The target was the acyl-coenzyme A thioesterase THEM4 from a candidate-phylum bacterium, possibly a single domain of it. Its binding site combined an exposed strand, a neighbouring helix and nearby loops.

Target sequence: MCFCCGPRNPVGLKLTFETLPDGRMRTYWTPRPEHQGFKEIVHGGLVATLMDEVMIRLLHALGIRAVTAELSTRFLRPLRTGKRYRFESRLLEDKGRVVTAEAEGFDEESGERVARGSAKCVRVRGPSAS

Starting 83-residue minibinder: GEFEAFVAQNAEFFERKAAALAAALGEGGDEVKTETTSDLKKENGLWVYTMTIKLTSGSNSAEMTMRVTEDNEVTIKQDPDFG

In silico complex, binder last:
């Protein structure tokens, strides 16, 4: 059983996710003051949550049922409340049982990359035991 | 310092995922038992913090690890076994 923090998390981020024509997933986020961890810097746990979510939503949109076995995030620059960020994910590799996705976050105004990450997921055999 | 705060923020996310997994493991009604360990050491000149949470509930189990490095990388692994 895979548990995602998105729609089942009462304090989760209520973001709109968009599938792009090339198969990538995208969302935008303008963190609010309550999302800060320290001095208007966004809480690292929320950044990790969004990275995880944008990759899981990607797999779901592609019809891939999988559980995350490994989630890695590299924090490149602090995110600031009040600024608009763009997060995008893409399928990196599909080896059948193991599926890998990656995601990147950008400051939408400057274009600077603020985070990057990857998820290694294991495909779940569906309940279609026919 | 900064590393400790970074670890704490990511540990919050990690512990939320562990709580969700514990709830899933305990759906059969058995008590969920939790063991938490941590380690802090230098690897290649950088501090690395690791937290491991082991969960058991009847025949269900899981092991989760979080690894946080001083150069701002966070890795979370999970390996549930619904027996």
């Amino acid at each position: 059983m895979c548990f995602c923090c998105g729609p089942r998390n009462p304090v989760g981020l209520k973001l709109t996710f968009e599938t792009l024509p090339d198969g990538r997933m995208r969302t935008y986020w303008t963190p609010r003051p309550e999302h800060q961890g320290f001095k208007e810097i966004v809480h690292g746990g929320l950044v990790a949550t969004l990275m995880d979510e944008v990759m899981i939503r990607l797999l779901h949109a592609l019809g891939i049922r999988a559980v995350t076995a490994e989630l890695s995030t590299r924090f490149l620059r602090p995110l600031r409340t009040g600024k608009r960020y763009r997060f995008e994910s893409r399928l990196l590799e599909d080896k059948g049982r193991v599926v890998t996705a990656e995601a990147e976050g950008f400051d939408e105004e400057s274009g600077e990359r603020v985070a990057r990450g990857s998820a290694k997921c294991v495909r779940v055999r569906g309940p279609s035991a026919s | 310092g900064e590393f400790e705060a970074f670890v704490a923020q990511n540990a919050e996310f990690f512990e939320r995922k562990a709580a969700a997994l514990a709830a899933a493991l305990g759906e059969g009604g058995d008590e969920v038992k939790t063991e938490t360990t941590s380690d802090l050491k230098k690897e290649n000149g950088l501090w690395v913090y690791t937290m491991t949470i082991k969960l058991t509930s009847g025949s269900n189990s899981a092991e989760m690890t979080m690894r946080v490095t001083e150069d701002n990388e966070v890795t979370i692994k999970q390996d549930p076994d619904f027996g």

The binder's fourth strand paired with the target's strand from T68 to F75. The binder's first helix lay against target H43 and the helix from G44 to D52. All structures were predicted, and every outcome below reflects computational assessment of the modelled interface rather than measurement.

## Mutant 1: F6→I/V74→A

F6→I/V74→A ranked far worse than the starting design. Binder F6, in the first helix, and V74, in the pairing strand, had both packed against target F75. With both side chains smaller, no reliable binding arrangement was predicted. Loss of hydrophobic cover around F75 was a likely cause, though the two changes could not be separated.

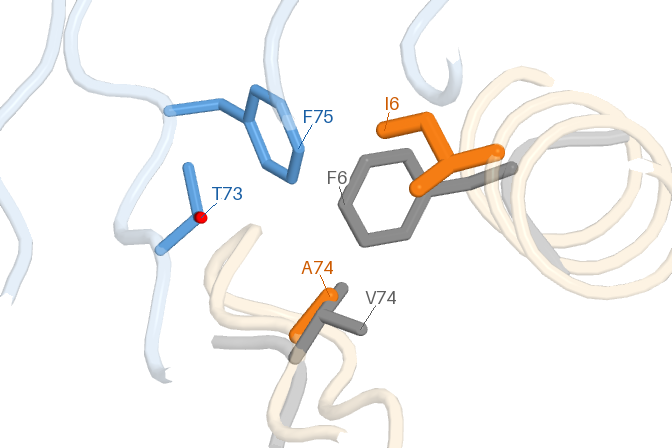
F6→I and V74→A beside target T73 and F75, with old side chains in gray, new ones in orange and target residues in blue. Here and below, any dashes link polar atoms that lie close in one sampled model; the text counts only contacts that most of the models share.

## Mutant 2: K17→R/E27→D

K17→R/E27→D ranked worse. Binder position 27 made no lasting target contact with either residue. Arginine at 17 preserved the salt bridge to target D52, but the binder shifted: Q9 lost its hydrogen bond to target G44, and F13 exchanged contact with target A48 for H43. The bulkier guanidinium group may have displaced the helix.

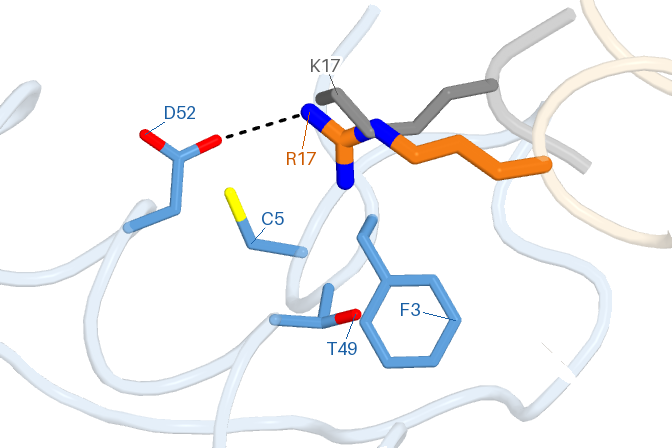
K17→R with target F3, C5, T49 and D52.

## Mutant 3: Q9→E/D71→H

Q9→E/D71→H ranked far better and became the working design. In the binder helix, E9 retained glutamine's packing on target H43 and hydrogen bond to the G44 backbone, and added packing on G44. Binder F13 also reached target D52. In the binder loop, H71 kept a backbone hydrogen bond to target R74 but gave up the salt bridge. A carboxylate suits the free backbone NH groups at the start of a helix, making E9 a plausible source of the gain.

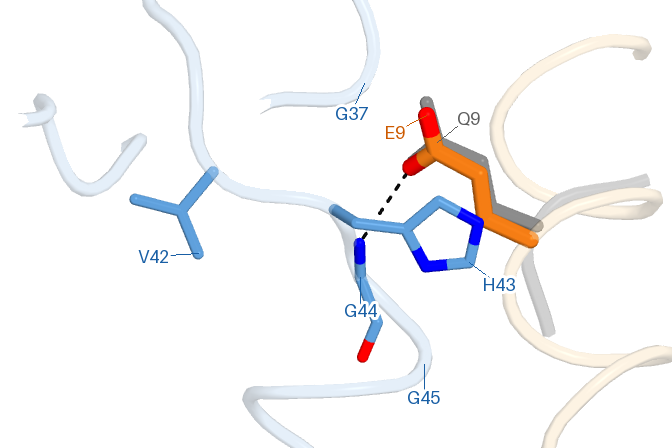
Q9→E with target G37, V42, H43, G44 and G45.

## Mutant 4: K17→A/N72→Q

With K17→A/N72→Q, the design ranked far worse, and no dependable complex was predicted. Alanine could not replace the salt bridge from binder K17 to target D52. Glutamine lengthened binder residue 72, which had packed on target F75 and paired with its backbone. Either change could have unsettled the interface.

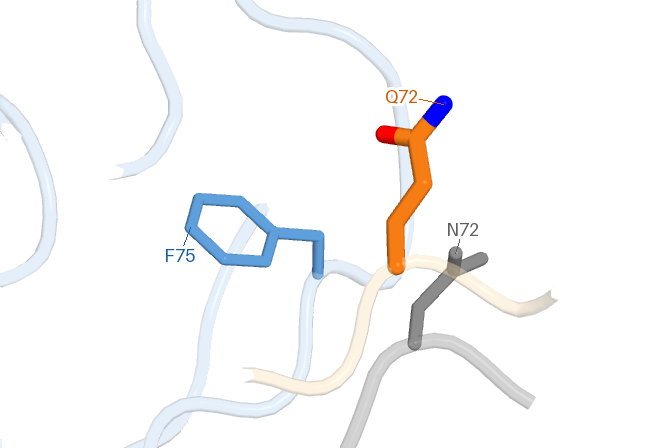
N72→Q beside target F75.

## Mutant 5: V32→I/N72→G

V32→I/N72→G ranked about the same, so the working design stood. Binder loop residue 32 had no stable target contact before or after. G72 lost asparagine's packing on target F75 but maintained the backbone pairing. The asparagine side chain therefore seemed dispensable, which cast more suspicion on K17→A in mutant 4, although glutamine might still have fitted poorly.

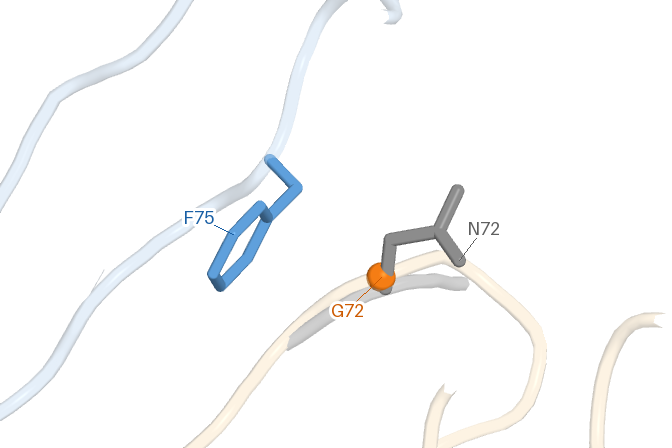
N72→G beside target F75.

## Mutant 6: A24→K/Q78→R

The pair A24→K/Q78→R ranked worse. Binder A24 had only grazed target M1, and lysine made no persistent contact. At the end of the pairing strand, R78 held the backbone bond to target A69 but lacked glutamine's hydrogen bond to the T68 backbone. Binder E9 also lost its packing on target G44. The shorter amide probably fitted this end of the site better.

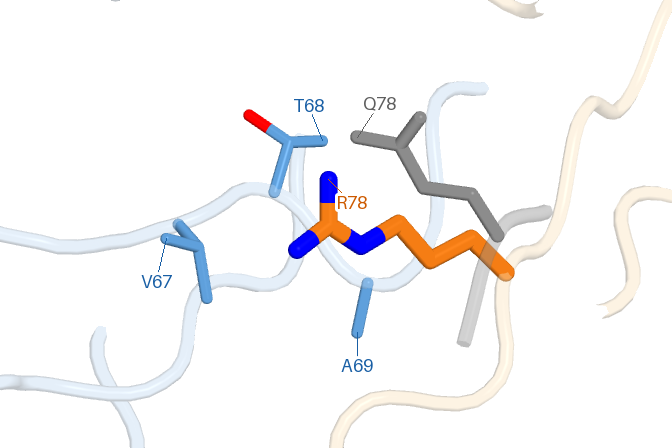
Q78→R with target V67, T68 and A69.

## Mutant 7: A5→R/E73→H

A5→R/E73→H ranked better, and both changes were carried forward. Binder R5 reached target F38, which alanine had not contacted; arginine's long chain and flat tip can lie against an aromatic ring. Binder H73 replaced a salt bridge to target R74 with hydrogen bonds to S72 and R74, still packing on R74. Binder Q78 gained packing on target T68, while T75 lost its hydrogen bond to target S72. Either change could have supplied the benefit.

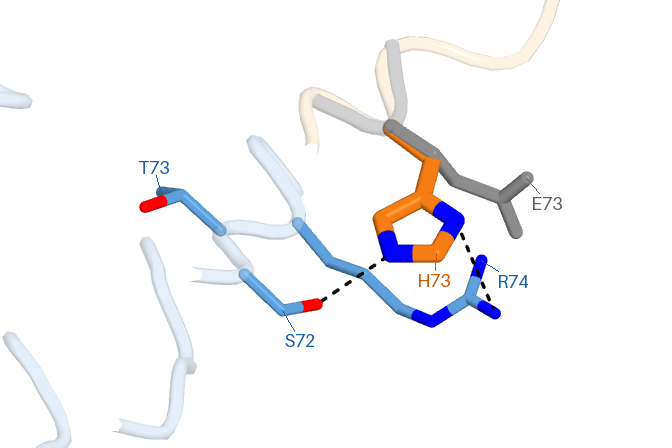
E73→H with target S72, T73 and R74.

## Mutant 8: A24→L/H71→D

A24→L/H71→D ranked better and was adopted as the working design. The contacts did not explain why. Binder L24 made no regular target contact, and Q78 lost its packing on target T68. Binder H71 had by now lost contact with the target, and the restored aspartate only brushed R74. Leucine may have improved packing within the binder, or aspartate may have offered a loose charge attraction. The reversal also supported E9 as the useful change in mutant 3.

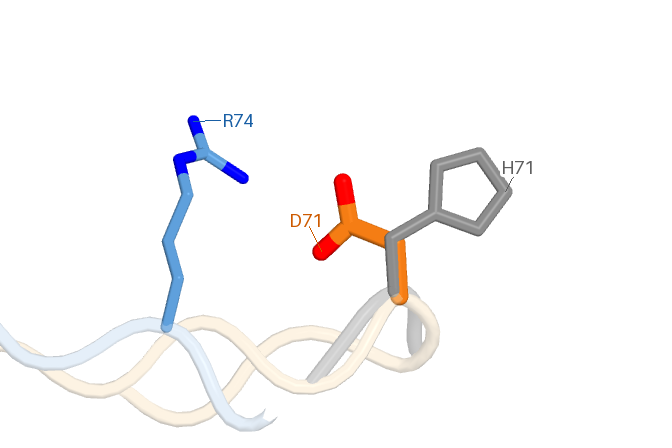
H71→D beside target R74.

## Mutant 9: F13→L/H73→R

The F13→L/H73→R mutant ranked far worse. Binder F13 had spanned target G45, A48, T49, D52 and L71, whereas leucine reached only A48 and T49. Binder R73 lost histidine's hydrogen bonds and placed a positive charge beside target R74. Two other helix contacts of the working design disappeared: N10 packing on target F75, and a hydrogen bond from R16 to target T49. Poorer filling and charge repulsion may both have contributed.

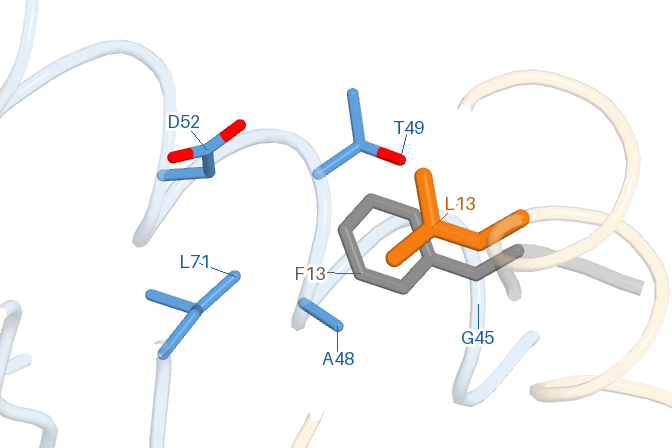
F13→L with target G45, A48, T49, D52 and L71.

## Mutant 10: R5→G/K77→S

R5→G/K77→S left the ranking essentially unchanged and was not kept. Binder G5 lost the contact with target F38. Binder K77 had packed on target E70, while serine made only glancing contact with A69 and E70. Both long side chains appeared dispensable, hinting that H73 had mattered more than R5 in mutant 7.

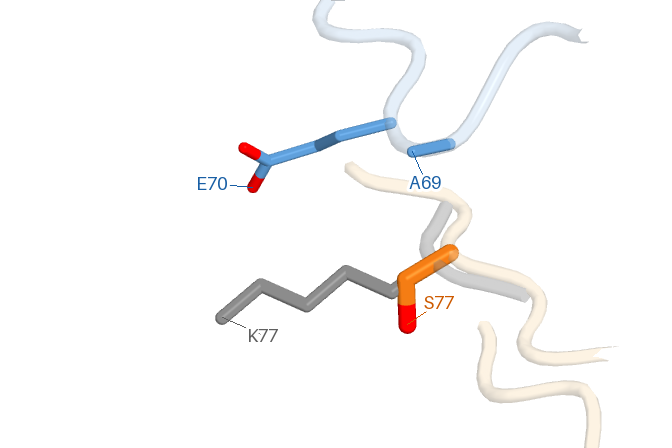
K77→S with target A69 and E70.

## Mutant 11: R5→K/K17→R

Although both charges were conserved, R5→K/K17→R ranked worse. Binder K5 scarcely reached target F38, R17 kept the salt bridge to target D52, and Q78 regained packing on target T68. Because glycine had been tolerated at position 5, suspicion fell on K17→R, which mutant 2 also carried. The contacts alone did not show why lysine would be preferred.

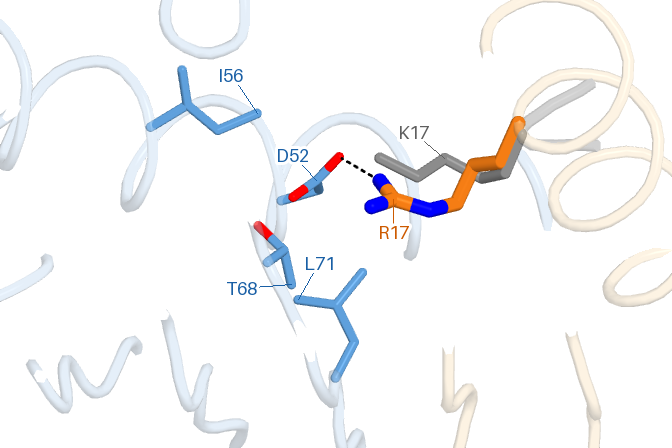
K17→R with target D52, I56, T68 and L71.

## Mutant 12: E12→D/F13→P

E12→D/F13→P ranked far worse. Binder E12 had packed on and hydrogen-bonded to target H43, and the shorter aspartate did neither. Binder P13 retained only target G45 from phenylalanine's broad patch, and R16 lost its bond to target T49. Proline lacks a backbone NH, so it may also have distorted the helix.

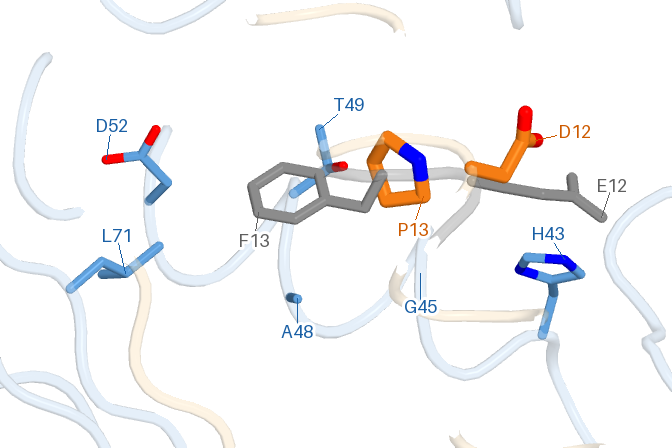
E12→D and F13→P with target H43, G45, A48, T49, D52 and L71.

## Mutant 13: R5→E/H73→E

Introducing R5→E/H73→E gave a design that ranked worse. Binder E5 lost contact with target F38. Binder E73 traded histidine's hydrogen bonds for the earlier salt bridge to target R74, while D71 and T75 recovered hydrogen bonds to target R74 and S72, respectively. These gains did not compensate. The result fitted a preference for histidine at 73, though an acid at 5 might have carried its own cost.

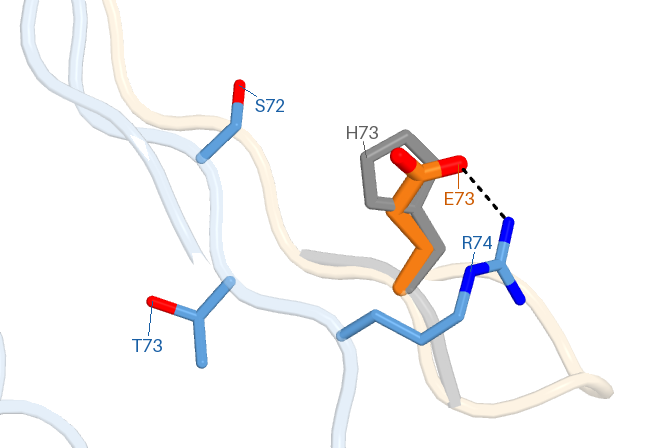
H73→E with target S72, T73 and R74.

## Mutant 14: F6→Y/E12→K

F6→Y/E12→K ranked far worse. Binder Y6 still packed on target F75, and K12 still lay against target H43, but glutamate's hydrogen bond was gone. Lysine cannot accept a hydrogen bond from histidine, which offered one explanation. Placing tyrosine's hydroxyl in a hydrophobic contact offered another.

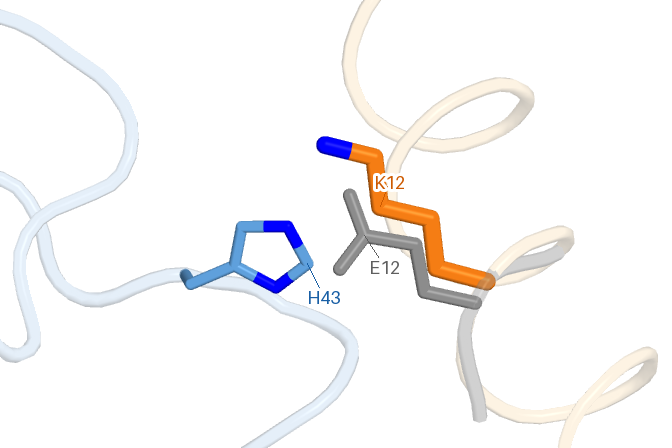
E12→K beside target H43.

## Mutant 15: F6→L/R16→E

The combination F6→L/R16→E ranked far worse. Binder L6 remained against target F75, while E16 exchanged arginine's hydrogen bond to target T49 for a salt bridge to target R8. Binder R5 lost contact with target F38, and F13 with target D52. The new ion pair apparently could not offset a helix that sat less snugly.

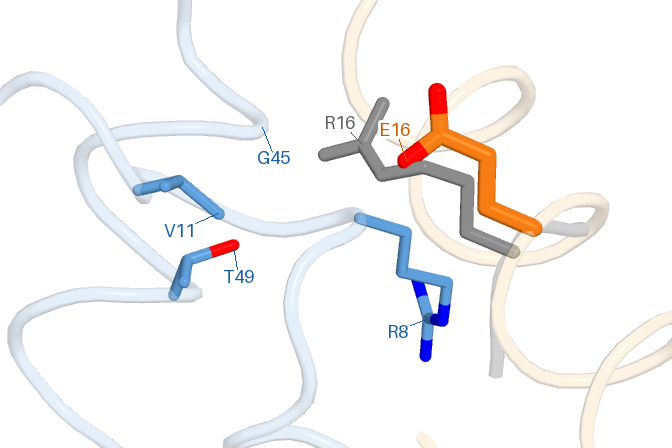
R16→E with target R8, V11, G45 and T49.

## Mutant 16: R16→M/I76→L

R16→M/I76→L also ranked far worse. Binder M16 lost the hydrogen bond to target T49 and only skimmed T49 and F3. Binder L76 preserved the backbone pairing with target L71. The missing polar contact was the visible difference, but leucine also favors strands less than isoleucine does and could have shared the blame.

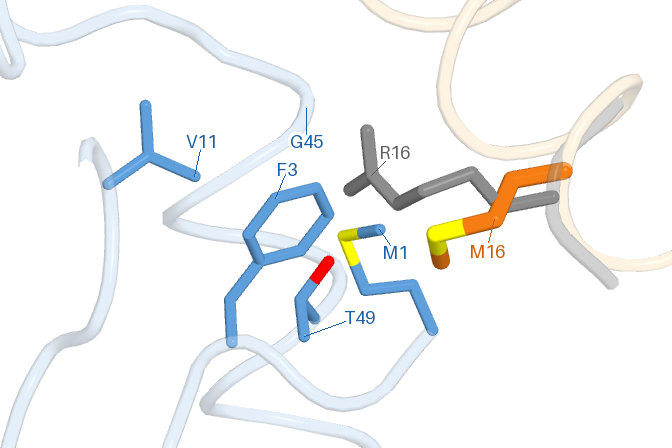
R16→M with target M1, F3, V11, G45 and T49.

## Mutant 17: R16→K/D71→G

R16→K/D71→G ranked worse. Binder K16 made no sustained target contact, and G71 lost aspartate's marginal contact with target R74. Positive charge at 16 thus seemed insufficient. Arginine's reach and hydrogen bonding probably mattered, since none of its replacements bonded to target T49, although each came with a second change.

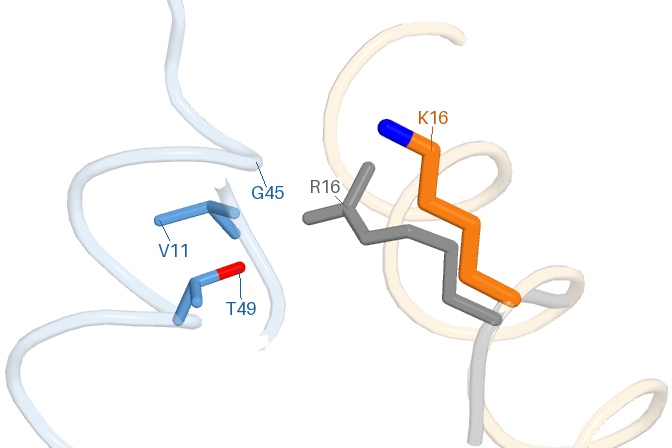
R16→K with target V11, G45 and T49.

## What the target favored

Mutant 8 was the best design overall. It carried A5→R/Q9→E/A24→L/E73→H, with D71 restored, and ranked far better than the start, with a confidently predicted interface.

Final sequence: GEFERFVAENAEFFERKAAALAALLGEGGDEVKTETTSDLKKENGLWVYTMTIKLTSGSNSAEMTMRVTEDNHVTIKQDPDFG

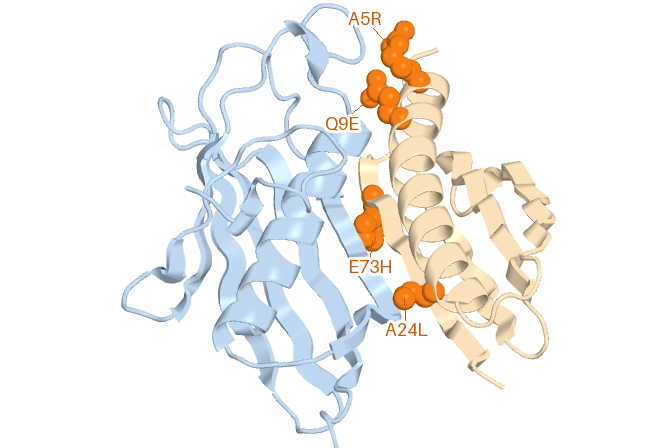
The final complex, with the target in pale blue, the binder in pale orange and side chains that differ from the start as orange spheres.

The predictions favored a strand and a helix acting together, although paired changes left each residue's role an inference. Binder residues 72, 74, 76 and 78 paired with the backbone of target F75, T73, L71 and A69. On that strand, the preferred side chains were hydrophobic V74 against target F75, histidine at 73 bonding to target S72 and R74, and glutamine at 78 bonding to the T68 backbone.

On the binder helix, the models favored phenylalanine at 6 against target F75, and at 13 across the patch from target G45 to D52 and L71. Around these rings, they favored glutamates at 9 and 12 beside target G44 and H43, arginine at 16 reaching target T49, and lysine at 17 pairing with target D52. Binder positions 5, 72 and 77 tolerated much smaller residues.

The predictions argued against shrinking the hydrophobic anchors, putting proline in the helix, or placing a positive charge at binder position 73 beside target R74. They also cautioned against assuming that residues of the same charge were interchangeable at binder positions 12, 16 and 17, where length and shape appeared to matter as well.